The target was a bacterial DUF2283 domain-containing protein: MNEITLTIHADEGHGWLYITNEQMVEYGLSKDDFSKFSYYDDEGVYAEEDVDASKVIDAVTNKGISIAFEEIAVEGLSPIRELKRTGS

The starting binder was an antibody Fv: VH: QVQLVQSGAEVRKPGASVTVSCKTSGYTFTYHDIVWVRQAPGQGLEWMGVIRKFFPITYFAQKFKGRVTLTRDTSTSTVFMELSSLRSDDTAIYYCARTEYVVIGDGFHYVILFWGQGTLVTVSS VL: DIVMTQSPLSLPVTPGEAASISCRSSQSIRTNNGVNHLDWYLQKPGQSPQLLIYLASNRFTGVPHRFSGSGSGTEFTLKISRVEAEDVGVYYCMQGLGRHTFGQGTKVEIK

This is the structural model for those sequences.
Amino acid sequence: MNEITLTIHADEGHGWLYITNEQMVEYGLSKDDFSKFSYYDDEGVYAEEDVDASKVIDAVTNKGISIAFEEIAVEGLSPIRELKRTGS
Amino acid sequence: QVQLVQSGAEVRKPGASVTVSCKTSGYTFTYHDIVWVRQAPGQGLEWMGVIRKFFPITYFAQKFKGRVTLTRDTSTSTVFMELSSLRSDDTAIYYCARTEYVVIGDGFHYVILFWGQGTLVTVSS
Amino acid sequence: DIVMTQSPLSLPVTPGEAASISCRSSQSIRTNNGVNHLDWYLQKPGQSPQLLIYLASNRFTGVPHRFSGSGSGTEFTLKISRVEAEDVGVYYCMQGLGRHTFGQGTKVEIK
Repeated sequence: MNEITLTIHADEGHGWLYITNEQMVEYGLSKDDFSKFSYYDDEGVYAEEDVDASKVIDAVTNKGISIAFEEIAVEGLSPIRELKRTGS
Repeated sequence: QVQLVQSGAEVRKPGASVTVSCKTSGYTFTYHDIVWVRQAPGQGLEWMGVIRKFFPITYFAQKFKGRVTLTRDTSTSTVFMELSSLRSDDTAIYYCARTEYVVIGDGFHYVILFWGQGTLVTVSS
Repeated sequence: DIVMTQSPLSLPVTPGEAASISCRSSQSIRTNNGVNHLDWYLQKPGQSPQLLIYLASNRFTGVPHRFSGSGSGTEFTLKISRVEAEDVGVYYCMQGLGRHTFGQGTKVEIK
């Protein structure tokens, strides 16, 4: 059975699903698939929970792979909000 | 159509706990946060906390930390708010409400659009 | 928590008169991308609150053009150009960053 673990990052007002650059290649995604509401760093994309996270989930599950979710939550506002945006 | 229907009025003595339920319909339950807001008689609105959509992570206003618990039952699309160690100044109408995102340019923001009917909780000896 | 302070708390108006309500936050609610996370709500007597203005200046769907919002950072204003009888109620600002907070409310009533 094929399963991967993806991390959901949350703060008090928003959330993002993280996918690495390697995973994006494996599942046929690129930064261009994400809206201007997601963020990226050198290692991957923080896919915005309302607009972009479903693109990650669909890409993975369309290959017959299930997803286990882990969570990292912070109080206040996440430093993710200071990263560069996708889609621009 | 989106509806939030709350449980009926409650009367409690000081020191007790109360649970208010909020049954939702007309949307996919796990796609939206639920916030709780209260309003004491003759007073303003007071944001209490939120239960997040994806995981049921909860955040609370500082005033309510330690006394309020938010839980949910996804099989019945229902959120529960429990307030413990009740005091007379907890007498209020308690609302559940659903957030919605809005977008203008680069602005991604959540507003509160859909409100339950409110539940009066009276705390008296 | 961010404290939101409204002024005035009571605002009696004559129908057709302009009204202005201010809201001040204890710290900036403008994020680095220039977005002001400030909303205005109206609670009419006996009703749940309804959204009027989001992101400081944007009228929500169906809100009459006599309502306008302005401001940035820590200082925000809601204006009603010509108050009508249906506008009576309590107006609240709310900051919408992480944990949310309401202002104390401004009761608008016909005198």

The site was largely acidic. Heavy CDR-H2 met the target's strand residues Ile8, Asp11, Phe69 and Glu71, while CDR-H3 lay against its His14, Phe37 and the Glu48–Val51 stretch. Light CDR-L3 reached the target's loops at Glu12, Glu75 and Leu77.

Antibody residues are marked heavy or light and numbered sequentially along each chain; unmarked residues are the target's. All structures and effects on binding here were computed, not measured.

## Mutant 1: heavy 103, light 98

In heavy Val103→Ile / light Gly98→Leu, the valine had packed against Phe37, while the glycine only grazed Glu12, Gly13 and Leu77. The mutant ranked higher and became the incumbent. The isoleucine kept Phe37, and the leucine settled against Glu12, Gly76 and Leu77. Filling that space probably helped, though neither swap was tested alone.

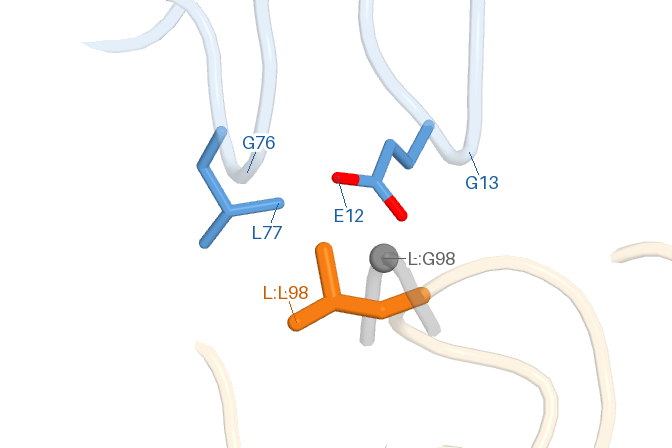
Light Gly98→Leu beside Glu12, Gly13, Gly76 and Leu77, with the old side chain gray, the new one orange and target residues blue. Here and below, any dashes link polar atoms that lie close in one sampled model; only those that persist from model to model count as bonds in the text.

## Mutant 2: heavy 108

Heavy Phe108→Val replaced a ring touching His14, Phe37, Glu48, Asp50 and Val51. It ranked far lower. Valine reached only His14 and Phe37, presumably too short to span this surface, and heavy Asp106 lost its salt bridge to Lys36.

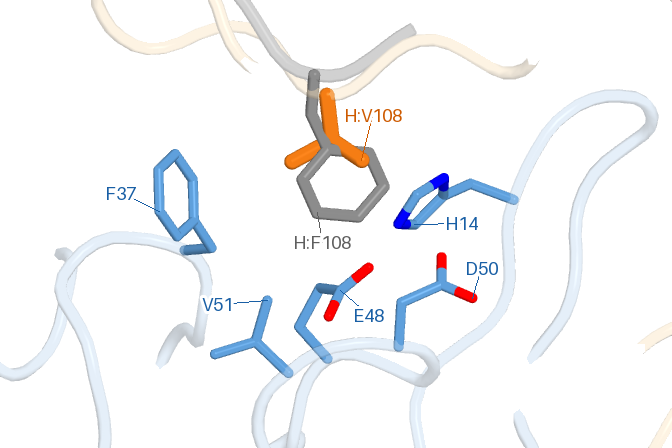
Heavy Phe108→Val with His14, Phe37, Glu48, Asp50 and Val51.

## Mutant 3: heavy 54

Heavy Phe54→Val shortened a side chain resting on Ile8. The result ranked lower. Valine left Ile8 and merely brushed the target's Ile57, suggesting that this hydrophobic patch needed a longer reach.

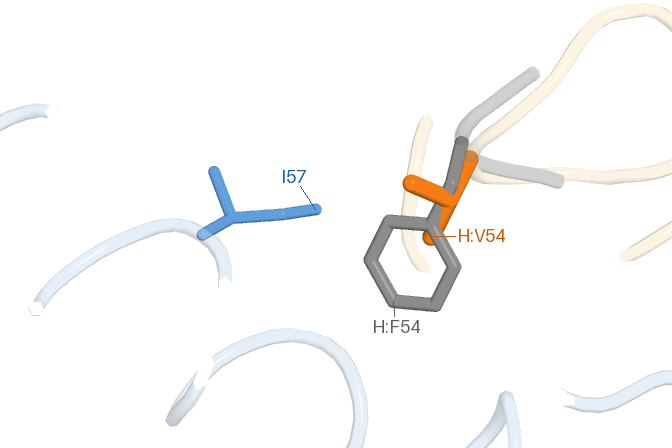
Heavy Phe54→Val near the target's Ile57, with the old binder laid onto the new pose.

## Mutant 4: heavy 105

Heavy Gly105→Ala added a methyl where the backbone hydrogen-bonded to Lys36. The ranking fell steeply. That bond disappeared, as did the salt bridge from heavy Asp106 to Lys36. The loop may have needed a backbone conformation that glycine adopts more easily.

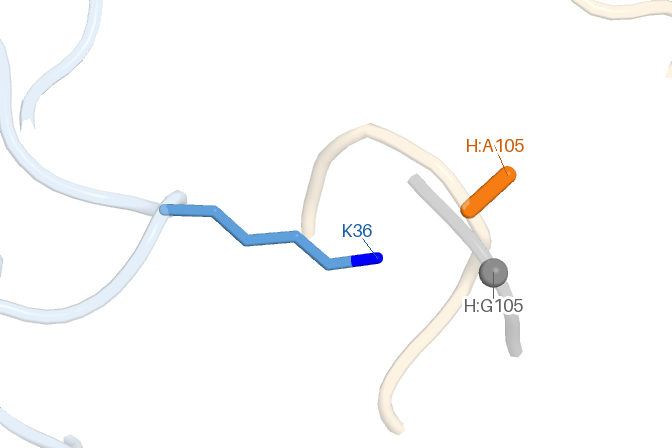
Heavy Gly105→Ala beside Lys36.

## Mutant 5: heavy 101 and 106

Before heavy Tyr101→Phe / Asp106→Asn, the tyrosine lay on Asp50 and Val51, and the aspartate paired with Lys36. This mutant ranked below the incumbent. The new ring added His14 and Glu48, but heavy Phe108 lost Glu48 and Asp50. Neutral asparagine traded the salt bridge for a backbone hydrogen bond to Arg85. Either loss could have mattered.

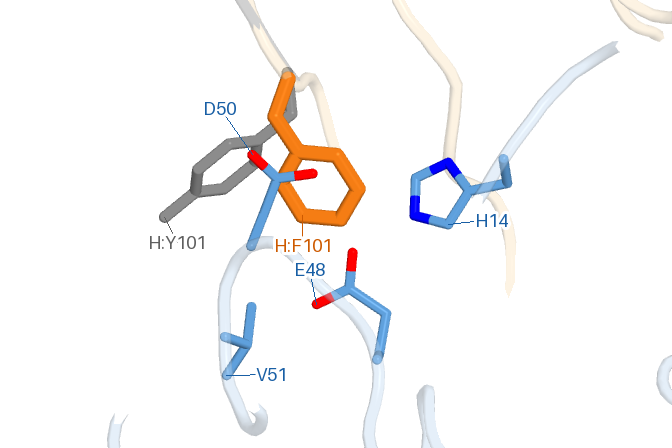
Heavy Tyr101→Phe with His14, Glu48, Asp50 and Val51.

## Mutant 6: light 99

Light Arg99→Lys altered a residue that held Glu12 through packing, a salt bridge and a backbone-to-backbone hydrogen bond. It ranked higher and took over as incumbent. Lysine kept all but the salt bridge. Elsewhere, heavy Arg52 and Tyr59 gained hydrogen bonds to the backbones of Asp11 and Ala10, respectively, and heavy Lys65 paired with Glu75. The slimmer side chain perhaps let the heavy chain seat better.

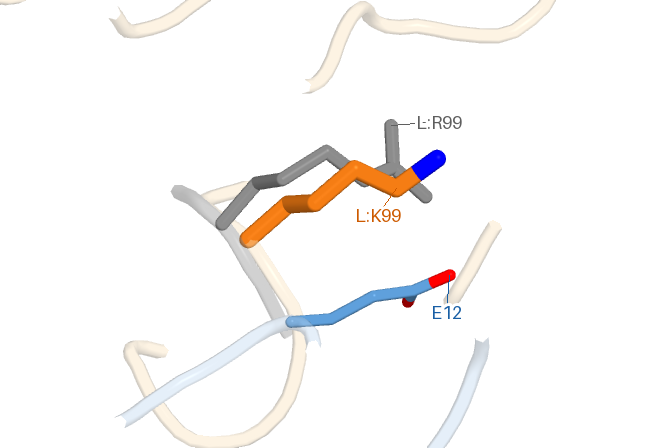
Light Arg99→Lys beside Glu12.

## Mutant 7: heavy 101

Heavy Tyr101→Phe, now alone, removed the hydroxyl from the ring lying on Asp50 and Val51. It ranked much lower. Phenylalanine kept both and added His14, but heavy Phe108 came away from Asp50 and Val51. The hydroxyl had no evident hydrogen bond to the target, so its role may have been to position the neighbouring rings.

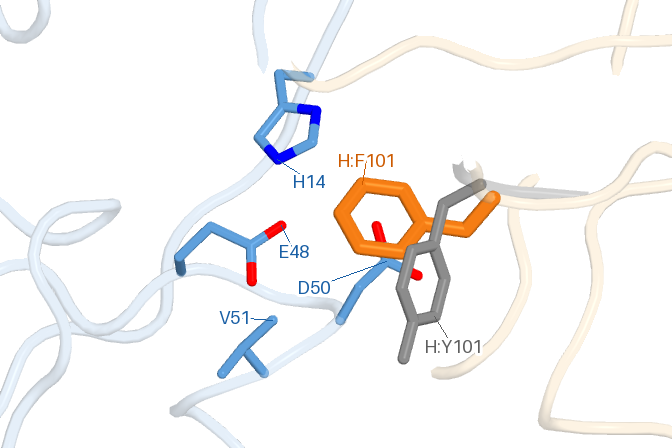
Heavy Tyr101→Phe against His14, Glu48, Asp50 and Val51.

## Mutant 8: heavy 54 and 110

Next came heavy Phe54→Leu / Tyr110→His. In the incumbent, the phenylalanine leaned on Glu49, while the tyrosine hydrogen-bonded to His14, Glu49 and Asp50. The pair ranked higher and was carried forward.

Leucine packed against the target's Ile8 and Ile57, plausibly supplying the reach valine had lacked. Histidine still packed on His14 and Asp50 but hydrogen-bonded only to Asp50. Heavy Phe55 lost Ile8, and heavy Asp33 came near the like-charged Glu49. Better hydrophobic packing may have outweighed these costs, but the swaps were never separated.

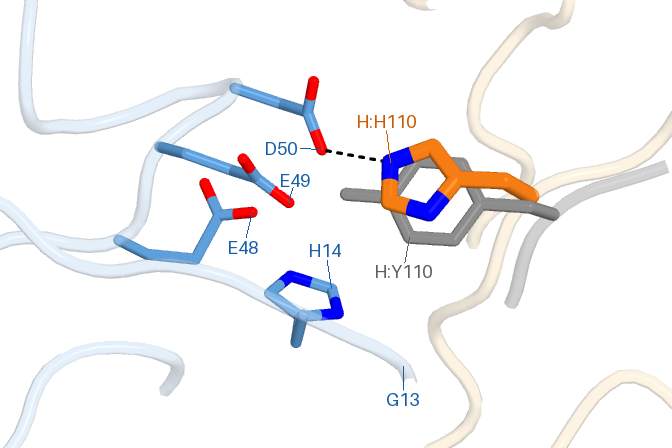
Heavy Tyr110→His with Gly13, His14, Glu48, Glu49 and Asp50.

## Mutant 9: heavy 57 and 101

Heavy Ile57→Val / Tyr101→Phe trimmed residues sitting on Ala10 and Glu71, and on Asp50 and Val51, respectively. The combination ranked lower. Both replacements touched more of the target, yet heavy Phe108 lost Glu48, and heavy Asp106 lost its salt bridges to Lys36 and Arg85. Phenylalanine again seemed to disturb its CDR-H3 neighbours.

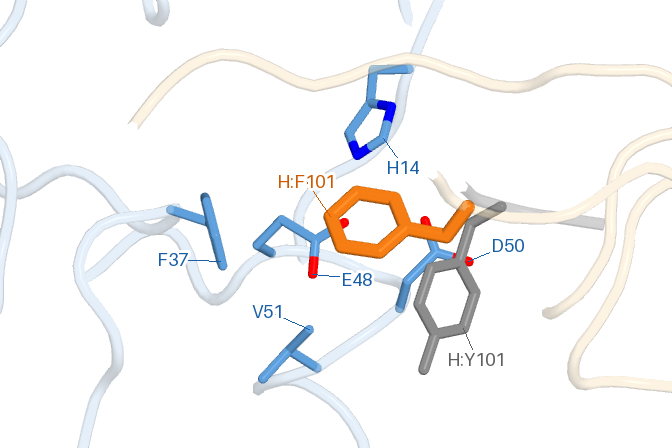
Heavy Tyr101→Phe among His14, Phe37, Glu48, Asp50 and Val51.

## Mutant 10: heavy 107, light 32

In heavy Gly107→Tyr / light Asn32→Lys, the glycine had no lasting target contact, and the asparagine just skimmed Glu82. The mutant landed far below the incumbent. Lysine formed a salt bridge with Glu82, but tyrosine hardly met Phe37 and Arg85, and heavy Asp106 lost its bridge to Arg85. The bulky ring may have distorted the loop.

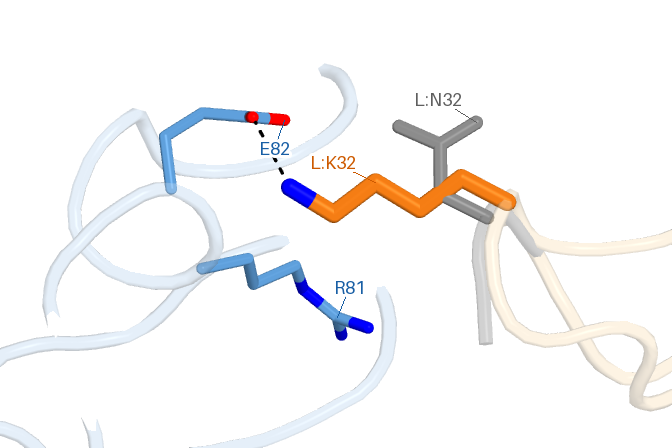
Light Asn32→Lys near Arg81 and Glu82.

## Mutant 11: heavy 107 and 108

Heavy Gly107→Tyr / Phe108→Val changed the noncontacting glycine and the ring spanning His14, Phe37, Glu48, Asp50 and Val51. It ranked lower. Tyrosine only grazed Phe37, while valine retained everything except Val51, which heavy Tyr101 also lost. The salt bridge to Arg85 broke again. Moving the bulk along the loop apparently could not replace the original packing.

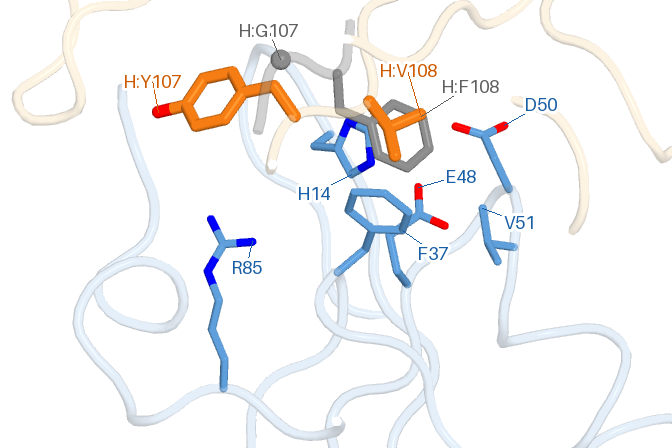
Heavy Gly107→Tyr / Phe108→Val with His14, Phe37, Glu48, Asp50, Val51 and Arg85.

## Mutant 12: heavy 55, light 97

Heavy Phe55→Gly / light Leu97→Tyr involved a ring on Phe69 and Glu71 and a leucine on Leu77. The ranking was essentially unchanged, and the incumbent stayed. Glycine gave up that packing, while tyrosine kept Leu77. Heavy Lys53 gained contacts with Glu49 and Asp50, possibly compensating, although the tyrosine could also have masked a loss.

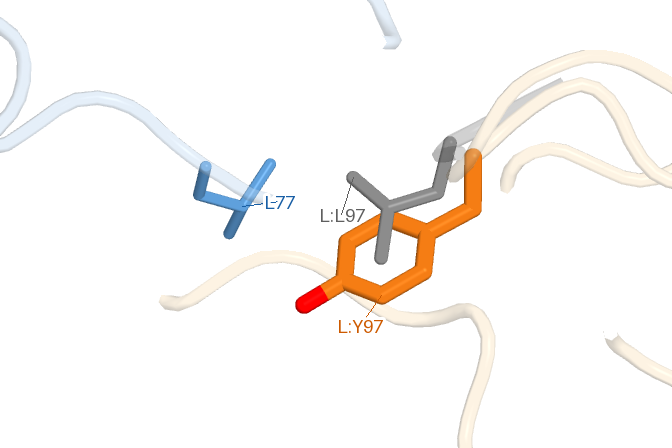
Light Leu97→Tyr beside Leu77.

## Mutant 13: heavy 107

Heavy Gly107→Tyr was tried alone, at a position without a steady target partner. It ranked far lower. The ring scarcely engaged Phe37 or Arg85, and heavy Asp106 exchanged its salt bridge to Arg85 for a backbone hydrogen bond. Every mutant carrying this tyrosine lost that bridge, suggesting that glycine helped shape the loop.

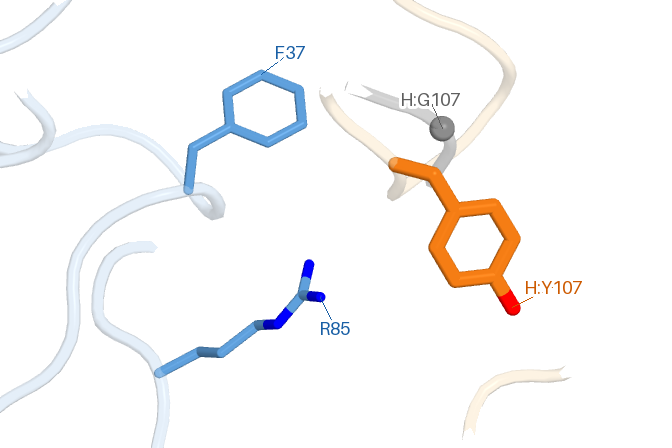
Heavy Gly107→Tyr near Phe37 and Arg85.

## Mutant 14: heavy 57

Heavy Ile57→Val by itself shortened the side chain against Ala10 and Glu71. This placed it lower than the incumbent. Valine kept both partners and added Ala73, so the contacts did not explain the drop.

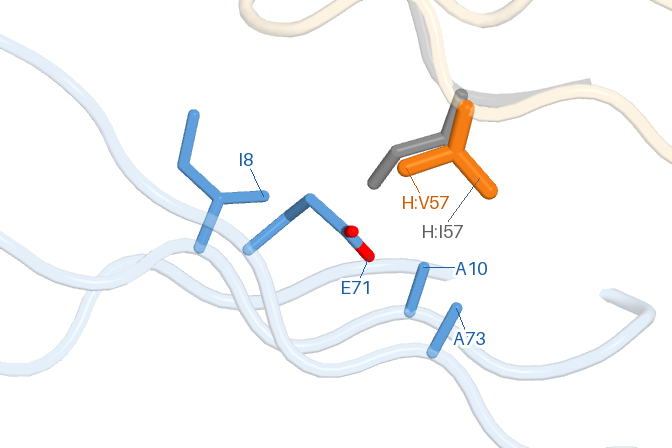
Heavy Ile57→Val with Ile8, Ala10, Glu71 and Ala73.

## Mutant 15: heavy 108, light 97

Heavy Phe108→Val / light Leu97→Tyr replaced the ring covering His14, Phe37, Glu48, Asp50 and Val51, and the leucine on Leu77. The mutant ranked lower. Tyrosine held Leu77, but valine again missed Val51, as did heavy Tyr101. Heavy His110 lost His14, and the Arg85 salt bridge broke. Given its earlier showing alone, valine was the likelier cause.

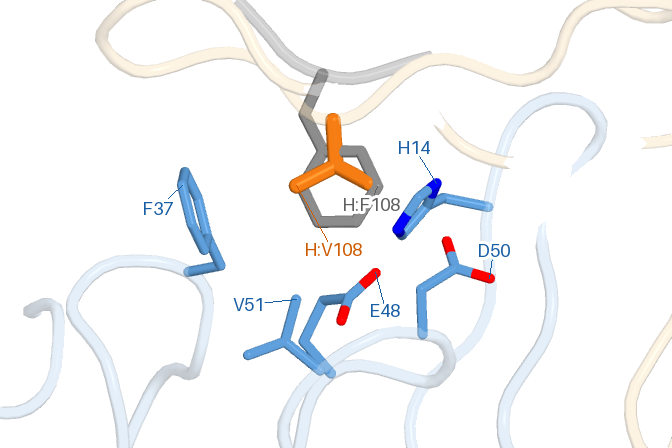
Heavy Phe108→Val beside His14, Phe37, Glu48, Asp50 and Val51.

## What the target favored

The best design was mutant 8, carrying heavy Phe54→Leu / Val103→Ile / Tyr110→His and light Gly98→Leu / Arg99→Lys. It ranked far above the start, with a confidently predicted interface.

Its sequence was: VH: QVQLVQSGAEVRKPGASVTVSCKTSGYTFTYHDIVWVRQAPGQGLEWMGVIRKLFPITYFAQKFKGRVTLTRDTSTSTVFMELSSLRSDDTAIYYCARTEYVIIGDGFHHVILFWGQGTLVTVSS VL: DIVMTQSPLSLPVTPGEAASISCRSSQSIRTNNGVNHLDWYLQKPGQSPQLLIYLASNRFTGVPHRFSGSGSGTEFTLKISRVEAEDVGVYYCMQGLLKHTFGQGTKVEIK

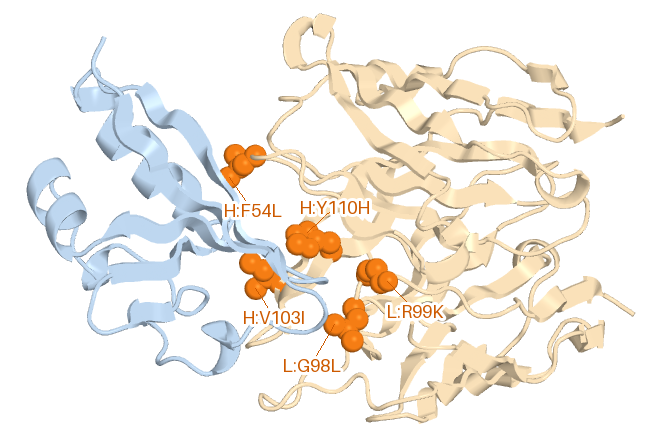
The final complex, with the target pale blue, the binder pale orange and side chains differing from the start as orange spheres.

Above all, the predictions favored an intact CDR-H3: heavy Tyr101 with its hydroxyl, and the large heavy Phe108 ring across His14, Phe37 and Val51. They also favored glycines at heavy 105 and 107, flanking the heavy Asp106 that paired with Lys36 and Arg85.

Around that core, they preferred isoleucine to valine at heavy 57 and lysine to arginine at light 99. Leucines at heavy 54 and light 98 supplied hydrophobic packing, though these, like heavy Ile103 and His110, advanced only in pairs. Heavy Arg52, Lys53, Tyr59 and Lys65 provided polar anchors but were never varied.

The swaps to avoid for predicted binding were valine at heavy 54, 57 or 108, phenylalanine at heavy 101, and added bulk at the loop glycines. An extra contact seldom paid when neighbouring residues lost theirs.